# Swaps in a minibinder against a Bacillaceae phosphodiester glycosidase family protein

The target is a phosphodiester glycosidase family protein from Bacillaceae, possibly a single domain of it.

Target sequence: MTKLYSYKEPTVIVGSAQFKVRMIETPLNNIKTETINKPISQTNYSGINGGFFVGNYTSPPKRGDSIAWSYNDQGTGENHNYNGSASKQESRKTFVVYQEGNFYFGDTMNAKNITEVKNKFPQVREAIGGIGLESSDWGSDLAYYGPSQRTFMAFDETSKRFGYLIISPERINIPAVKSILLQIGLDSKNAVVLDGSGSTALSIPEYKFFGENRYIFNMIRLRRLQR

Starting binder, 85 residues: MRDLDDDDDGDYTEEMLPAIEKLFYSALKLRSILKKDTKDPENRELIIELDDLMEQLVDNRISEEELIEIEKKFMKIYSKYKKMK

The predicted pose of the binder on its target:
Amino acid sequence: MTKLYSYKEPTVIVGSAQFKVRMIETPLNNIKTETINKPISQTNYSGINGGFFVGNYTSPPKRGDSIAWSYNDQGTGENHNYNGSASKQESRKTFVVYQEGNFYFGDTMNAKNITEVKNKFPQVREAIGGIGLESSDWGSDLAYYGPSQRTFMAFDETSKRFGYLIISPERINIPAVKSILLQIGLDSKNAVVLDGSGSTALSIPEYKFFGENRYIFNMIRLRRLQR
Amino acid sequence: MRDLDDDDDGDYTEEMLPAIEKLFYSALKLRSILKKDTKDPENRELIIELDDLMEQLVDNRISEEELIEIEKKFMKIYSKYKKMK
């Protein structure tokens, strides 16, 4: 597999703790959200776990619960077009990769569904629902300040074309995610938090972490170049 | 409009992949250096040029001639960086 990415293990400091996060860096045109309905360990893809889903972790999920949408859906399972379900949609922070000319750009927006994303970004190519990094984005102080294994993604403010896929196997709360983003030169406004806890996973040749090896709905993967 | 999915039949061959990877990593290494001081507008401009270049390398529809032009672009970026030091 062609390596058009970088794997890094930045050392970060949170309170008195010092530990490594695991990070993939790549241009945004090299990422794809992929519906997999299985553990990442049972795929040949590189990447991280995706957003929220409804399921019991030991069999294919019932459905997605965050936007998990790719423009090119060939050979994959179905997109999930809503934050929440079709009948109970929720406005959530959504990571958007859109095309303008020959280049792919990142942005975020609050959206209930893919139609709202397409209205703002007619050339959207990938959309991944998550949760923002402010206390108002979370349902309670317990959720916001509660430590957990975390998965999050961001884009670089400088060009808006470079993406970062990050996990912390170390249990951290959301203020810590904000601090970590700042320590590695990123802005939390350009990031979303994805599914975490036992769903936390990152798989690339350099490093594999599968969390509880759950069946998950989708992943954020690197594209594979073929000739 | 080109699609960068796994199923695309692009213009470059497997013989080009080592050169593409080497150039990508060279660009990424320089990008990492420049990212240490993004308050400098010249550093930001070079980062944007590097990101343009790296995105082109990910596009699986580049020809051998286009790869040569991208290599020339990298050498120009590197030359600008060295003059700034």
């Amino acid at each position: 597999m062609t390596k058009l990415y970088s794997y890094k293990e930045p050392t970060v400091i949170v309170g008195s703790a010092q530990f490594k996060v695991r990070m993939i860096e790549t241009p945004l045109n090299n990422i794809k959200t992929e519906t997999i309905n299985k553990p990442i360990s049972q795929t040949n893809y590189s990447g991280i776990n995706g957003g929220f889903f409804v399921g019991n972790y030991t069999s294919p999920p019932k459905r997605g619960d965050s936007i998990a949408w790719s423009y090119n859906d060939q050979g994959t399972g179905e997109n999930h077009n809503y934050n929440g379900s079709a009948s109970k949609q929720e406005s959530r922070k959504t990571f958007v990769v859109y095309q303008e000319g020959n280049f792919y750009f990142g942005d975020t927006m609050n959206a209930k569904n893919i139609t709202e994303v397409k209205n703002k970004f007619p050339q959207v190519r990938e959309a991944i629902g998550g949760i923002g990094l402010e206390s108002s984005d979370w349902g309670s102080d317990l959720a916001y300040y509660g430590p957990s294994q975390r998965t999050f993604m961001a884009f670089d403010e400088t060009s808006k074309r470079f993406g970062y896929l990050i996990i912390s196997p170390e249990r951290i709360n959301i203020p810590a995610v904000k601090s970590i983003l700042l320590q590695i030169g990123l802005d939390s406004k350009n990031a979303v938090v994805l599914d975490g806890s036992g769903s936390t996973a990152l798989s690339i040749p350099e490093y594999k972490f599968f969390g509880e090896n759950r069946y998950i709905f989708n992943m954020i993967r690197l594209r594979r170049l073929q000739r | 409009m080109r699609d960068l999915d796994d199923d695309d039949d692009g213009d470059y061959t497997e013989e080009m992949l080592p050169a593409i990877e080497k150039l990508f990593y060279s660009a990424l290494k320089l990008r990492s250096i420049l990212k240490k001081d993004t308050k400098d507008p010249e550093n930001r401009e070079l980062i944007i040029e590097l990101d343009d270049l790296m995105e082109q390398l990910v596009d699986n529809r580049i020809s051998e001639e286009e790869l040569i032009e991208i290599e020339k672009k990298f050498m120009k970026i590197y030359s600008k960086y060295k003059k700034m030091k």

The site spans strands and loops. Target Leu4, Tyr5, Pro27 and Phe162 offer nonpolar surface, while Asn29, Asp156 and Arg161 offer polar partners. The binder meets them with two helices and an N-terminal loop.

All structures and effects here come from computational prediction, and real binding may differ. Every swap is in the binder, and each design is built on and compared with the incumbent, the best design so far.

## Design 1: Glu7, Gly11, Thr23, Met28

Glutamate in place of Asp7, glycine in place of Asp11, threonine in place of Leu23 and methionine in place of Leu28 together seem favorable to predicted binding. Only Met28 steadily touches the target, keeping leucine's contacts with Ser6 and Phe162 and adding Glu25. Its longer reach may help, though it is not tested alone. Binder Leu17 loses its contact with target Thr2, and binder Tyr25 loses a hydrogen bond. All four swaps carry forward.

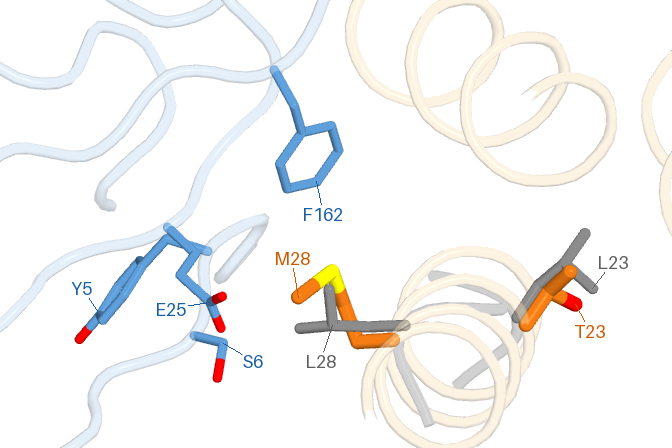
Met28 and Thr23 with target Tyr5, Ser6, Glu25 and Phe162, showing old side chains in gray, new ones in orange and target residues in blue. In every panel, a dashed line is a polar contact in that particular model; the discussion ignores those that don't recur across predictions.

## Design 2: Phe4, Tyr5

Carrying phenylalanine in place of Leu4 and tyrosine in place of Asp5, the modelled complex appears about as stable as the incumbent, which stays. Leu4's packing against target Asn29 and Tyr104 and Asp5's salt bridge to target Arg223 give way to contact with target Leu225. Those loop interactions look dispensable.

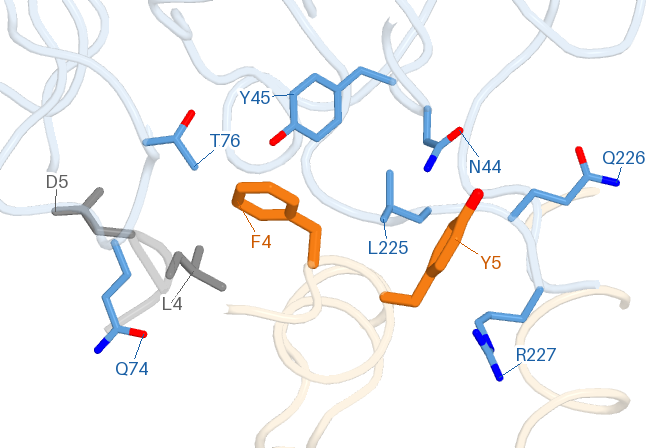
Phe4 and Tyr5 near target Leu225, Gln226 and Arg227, with the old binder overlaid on the new pose.

## Design 3: Glu5, Glu9, Arg20, Ser24

The mutant with glutamate in place of both Asp5 and Asp9, arginine in place of Ile20 and serine in place of Phe24 is predicted to be affinity-reducing. Previously, Ile20 rested on target Leu4, and Phe24 covered target Leu4, Tyr5 and Pro27. None of the new residues holds a steady contact, and the binder shifts. Lost hydrophobic coverage is a plausible cause. The swaps are dropped.

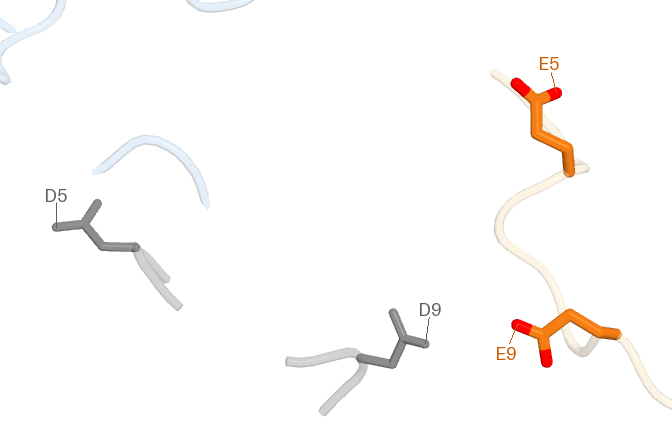
Glu5 and Glu9, with the old binder overlaid on the new pose and no target residue close enough to draw.

## Design 4: Thr4, His9

Introducing threonine in place of Leu4 and histidine in place of Asp9 is expected to leave binding intact. Thr4 gives up leucine's packing, and His9 only grazes the target's tail, as aspartate did. The loop again looks tolerant, and the incumbent stays.

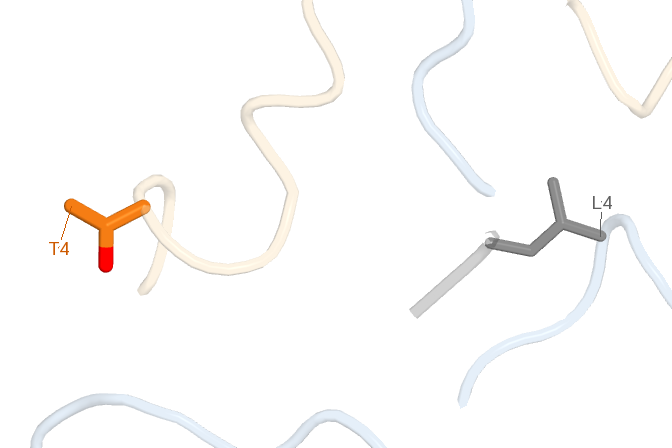
Thr4, with the old binder overlaid on the new pose and no target residue within drawing range.

## Design 5: Glu5, His24, Asp55, Lys57

Glutamate in place of Asp5, histidine in place of Phe24, aspartate in place of Glu55 and lysine in place of Leu57 seem strongly unfavorable to predicted binding. No reliable pose emerges, and the swaps are discarded. In the incumbent, Glu55 pairs with target Arg161 and hydrogen-bonds to the backbone of target Tyr104. Aspartate may fall short of these partners, and histidine may be too polar for Phe24's patch.

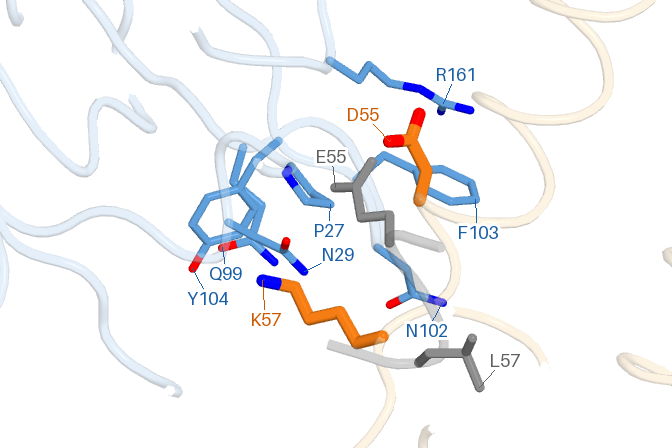
Asp55 and Lys57 overlaid on the earlier pose, near target Asn29, Tyr104 and Arg161.

## Design 6: Asn8, Arg55

Carrying asparagine in place of Asp8 and arginine in place of Glu55, the modelled complex appears far less stable than the incumbent, which stays. The binder cannot be placed with confidence. Asp8 had no steady contact, so suspicion falls on Arg55, which would put a positive charge beside target Arg161.

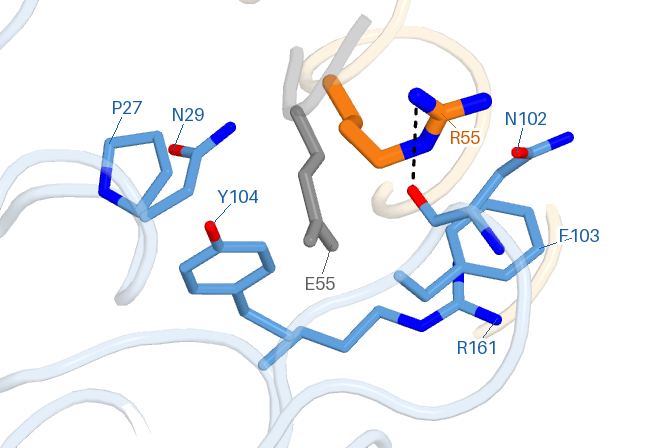
Arg55 with target Asn29, Phe103, Tyr104 and Arg161.

## Design 7: Ser5, Asn44, Asn48, Ile57

The mutant with serine in place of Asp5, asparagine in place of both Arg44 and Ile48, and isoleucine in place of Leu57 is computed to be affinity-reducing. Ser5 loses the salt bridge to target Arg223. Asn44 still touches target Thr158, but Asn48 leaves it, while gaining a backbone hydrogen bond to target Arg161. Reduced nonpolar packing may outweigh that gain. Nothing carries forward.

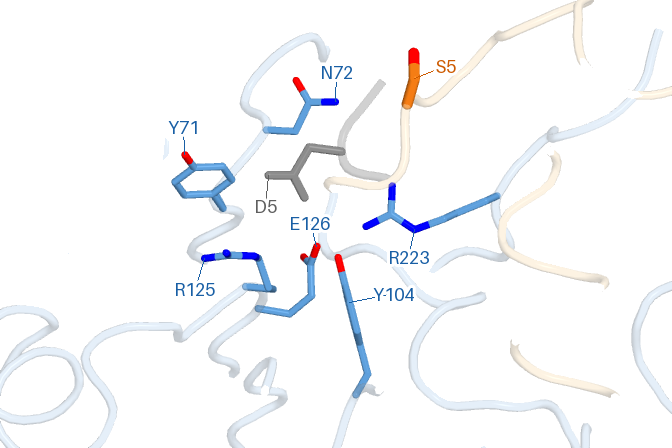
Ser5 with target Asn72, Tyr104 and Arg223.

## Design 8: Met4, Asp24, Lys31, Phe52

Introducing methionine in place of Leu4, aspartate in place of Phe24, lysine in place of Arg31 and phenylalanine in place of Asp52 is expected to lower binding sharply. Without a trustworthy pose, only the old contacts offer clues. Asp24 would bring charge to a nonpolar patch, Lys31 would alter the link to target Asp156, and Phe52 cannot keep the salt bridge to target Arg161. The incumbent stays.

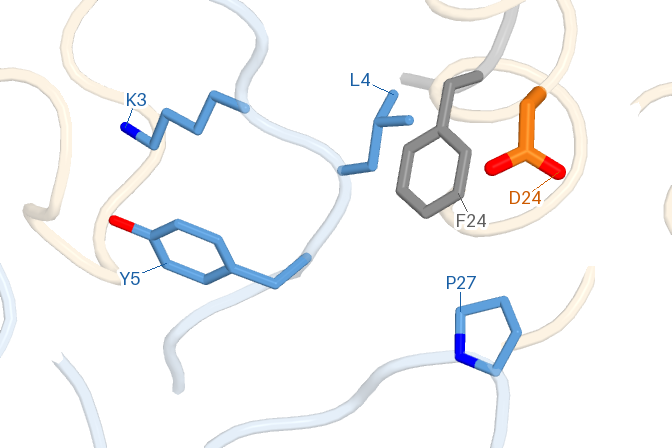
Asp24 overlaid on the earlier pose, near target Lys3, Leu4, Tyr5 and Pro27.

## Design 9: Arg7, Met24

Arginine in place of Glu7 and methionine in place of Phe24 seem inconsequential for predicted binding. Position 7 still has no steady partner. Met24 keeps contact with target Leu4 and Pro27, while binder Met28 leaves target Glu25 and picks up target Tyr5. A flexible hydrophobic chain can apparently stand in for the ring. The incumbent stays.

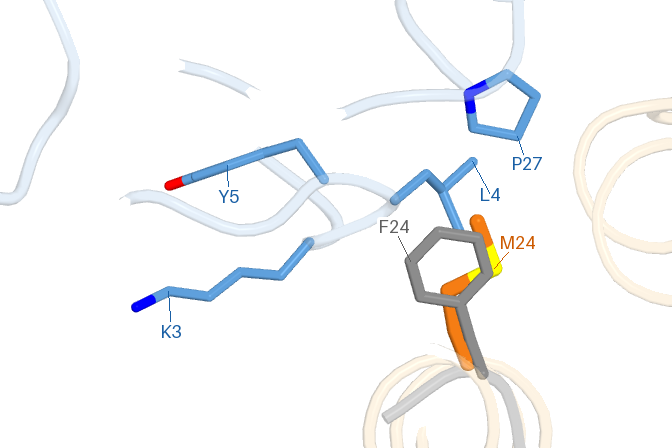
Met24 with target Lys3, Leu4, Tyr5 and Pro27.

## Design 10: Trp31, Tyr48

Carrying tryptophan in place of Arg31 and tyrosine in place of Ile48, the modelled complex appears far less stable than the incumbent. Arg31 had formed a salt bridge with target Asp156, lain against Phe162 and hydrogen-bonded to Tyr164. Tryptophan cannot supply that charge, and either ring may crowd the interface, though the pose is too uncertain to tell. Both swaps are dropped.

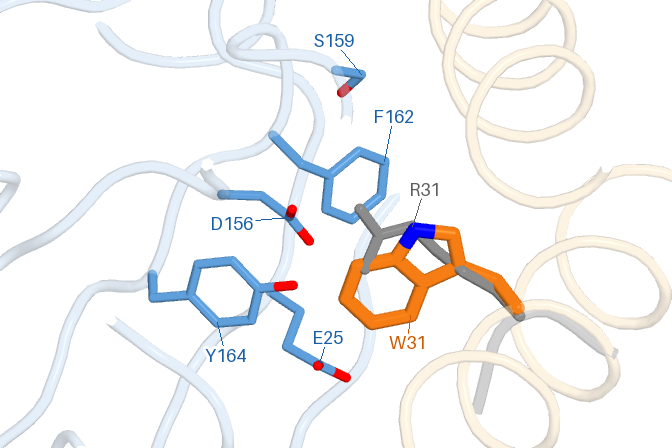
Trp31 overlaid on the earlier pose, near target Asp156, Phe162 and Tyr164.

## Design 11: Lys7, Val51

The mutant with lysine in place of Glu7 and valine in place of Asp51 is predicted to be affinity-neutral. Lys7 finds no steady partner. Val51 loses the hydrogen bond to target Ser159 but still lies against Ser159 and Phe162, and now Arg161 too. Packing may be enough here. The incumbent stays.

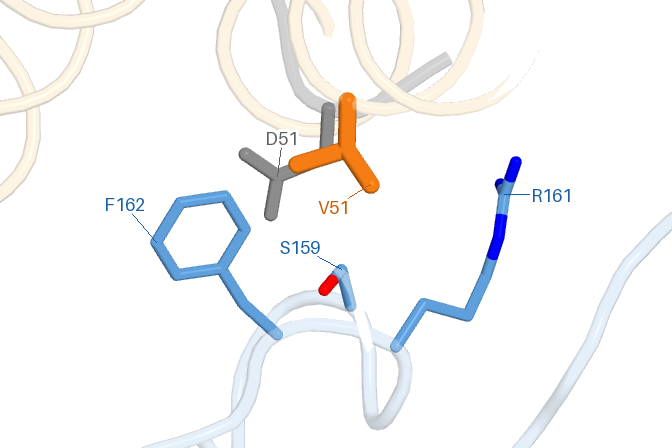
Val51 with target Ser159, Arg161 and Phe162.

## Design 12: Phe4, Tyr24

Introducing phenylalanine in place of Leu4 and tyrosine in place of Phe24 is expected to lower binding greatly. The binder moves, and both positions lose their steady contacts. Since design 2 tolerates Phe4, Tyr24 is the likelier cause, perhaps because its hydroxyl fits poorly against the nonpolar patch. Neither is kept.

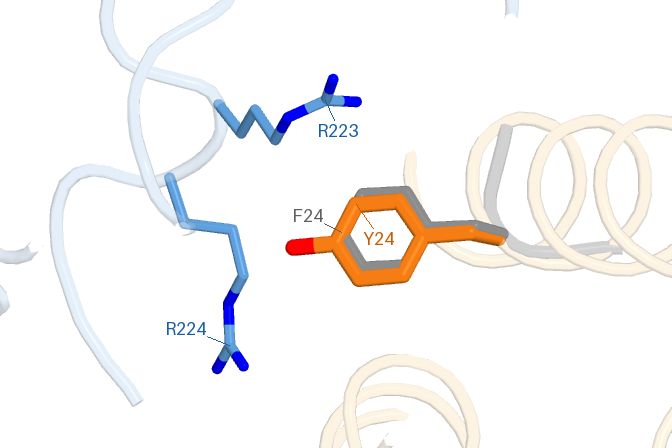
Tyr24 near target Arg223 and Arg224, with the old binder overlaid on the new pose.

## Design 13: Lys21, Leu35, Thr48, Lys54

Lysine in place of both Glu21 and Met54, leucine in place of Lys35 and threonine in place of Ile48 seem very unfavorable to predicted binding. No dependable pose results, and the set is discarded. All four original residues touched the target, so the cause is unresolved. Lys54 would put charge against target Phe162, and leucine's side chain cannot repeat Lys35's hydrogen bond to the backbone of target Gly185.

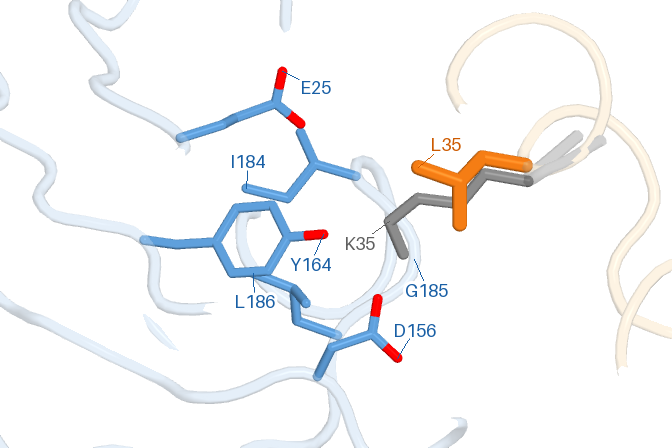
Leu35 overlaid on the earlier pose, near target Asp156, Tyr164 and Gly185.

## Design 14: Leu9, Lys31

Carrying leucine in place of Asp9 and lysine in place of Arg31, the modelled complex appears much less stable than the incumbent, which stays. The binder's placement is uncertain. Asp9 only brushed target Gln226 and is replaceable in design 4, which points to Lys31. Lysine keeps the charge but lacks the broad guanidinium group that may let arginine engage target Asp156 and Tyr164 together.

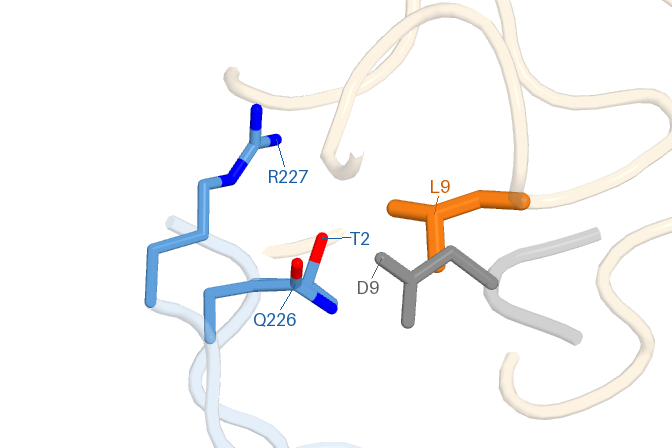
Leu9 overlaid on the earlier pose, near target Thr2, Gln226 and Arg227.

## Design 15: Gly31, Glu59

The mutant with glycine in place of Arg31 and glutamate in place of Asp59 is computed to be strongly affinity-reducing. It has no reliable pose and is set aside. Asp59 only skimmed target Asn29, whereas glycine removes all of Arg31's side-chain contacts and may loosen the helix.

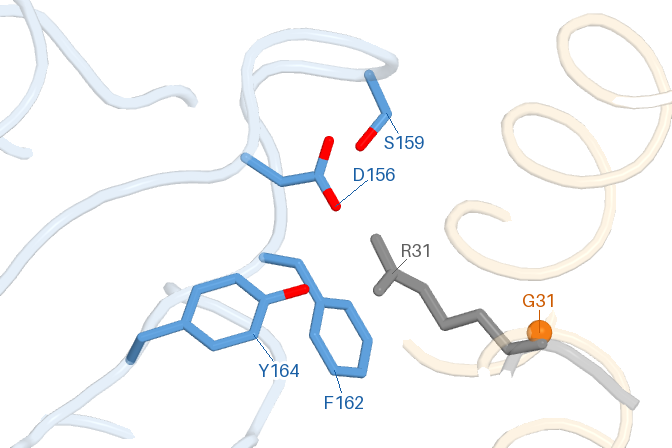
Gly31 overlaid on the earlier pose, near target Asp156, Ser159, Phe162 and Tyr164.

## Design 16: Gln55, Pro60

Introducing glutamine in place of Glu55 and proline in place of Asn60 is expected to raise binding. Gln55 gives up the salt bridge to target Arg161 and contact with Phe103, but hydrogen-bonds to the target backbone at Arg161 as well as Tyr104. Glutamine has glutamate's reach and can both donate and accept hydrogen bonds, which may suit this spot. Pro60 has no steady contact but could stiffen its loop, so the credit cannot be divided. Both swaps carry forward.

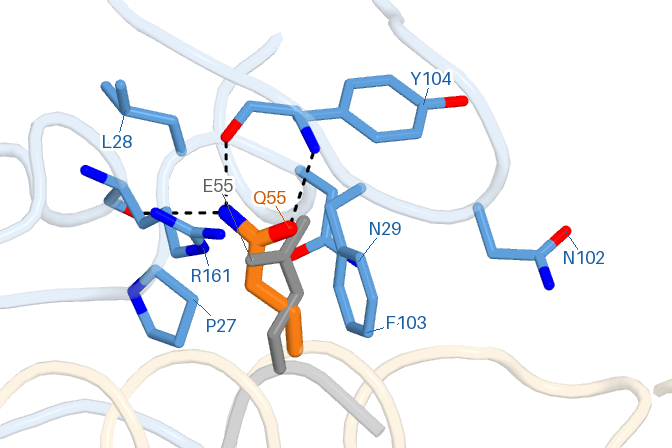
Gln55 with target Asn29, Phe103, Tyr104 and Arg161.

## The resulting binder

Design 16 is the best overall, with a confidently modelled interface and better predicted binding than the start. It carries Glu7, Gly11, Thr23, Met28, Gln55 and Pro60.

Final sequence: MRDLDDEDDGGYTEEMLPAIEKTFYSAMKLRSILKKDTKDPENRELIIELDDLMQQLVDPRISEEELIEIEKKFMKIYSKYKKMK

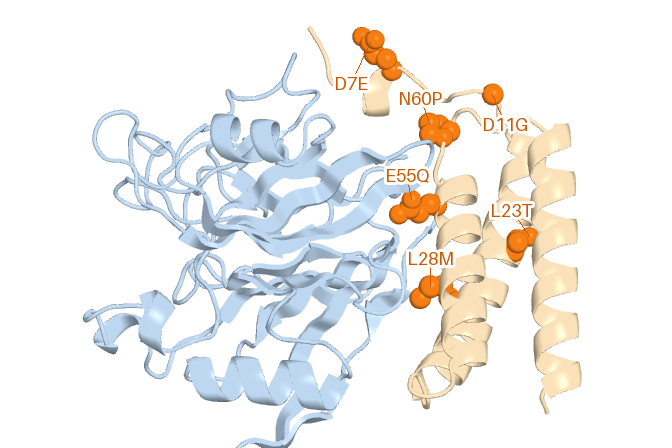
The final complex, with the target in pale blue, the binder in pale orange and side chains that differ from the start as orange spheres.

## What this target wants

On the binder's first helix, the predictions favor phenylalanine or methionine at position 24, covering target Leu4 and Pro27, and arginine at 31, engaging target Asp156, Phe162 and Tyr164. Methionine at binder position 28 belongs to a favored combination. On the second helix, they favor glutamine at 55, tested only alongside Pro60, reaching the target backbone at Tyr104 and Arg161. Binder Ile48 and Met54 seem worth keeping, while position 51 accepts valine and the N-terminal loop tolerates varied side chains.

The predictions disfavor designs with serine, histidine, aspartate or tyrosine at binder position 24, lysine, tryptophan or glycine at 31, and aspartate or arginine at 55. Each preference is inferred from swaps made in combination.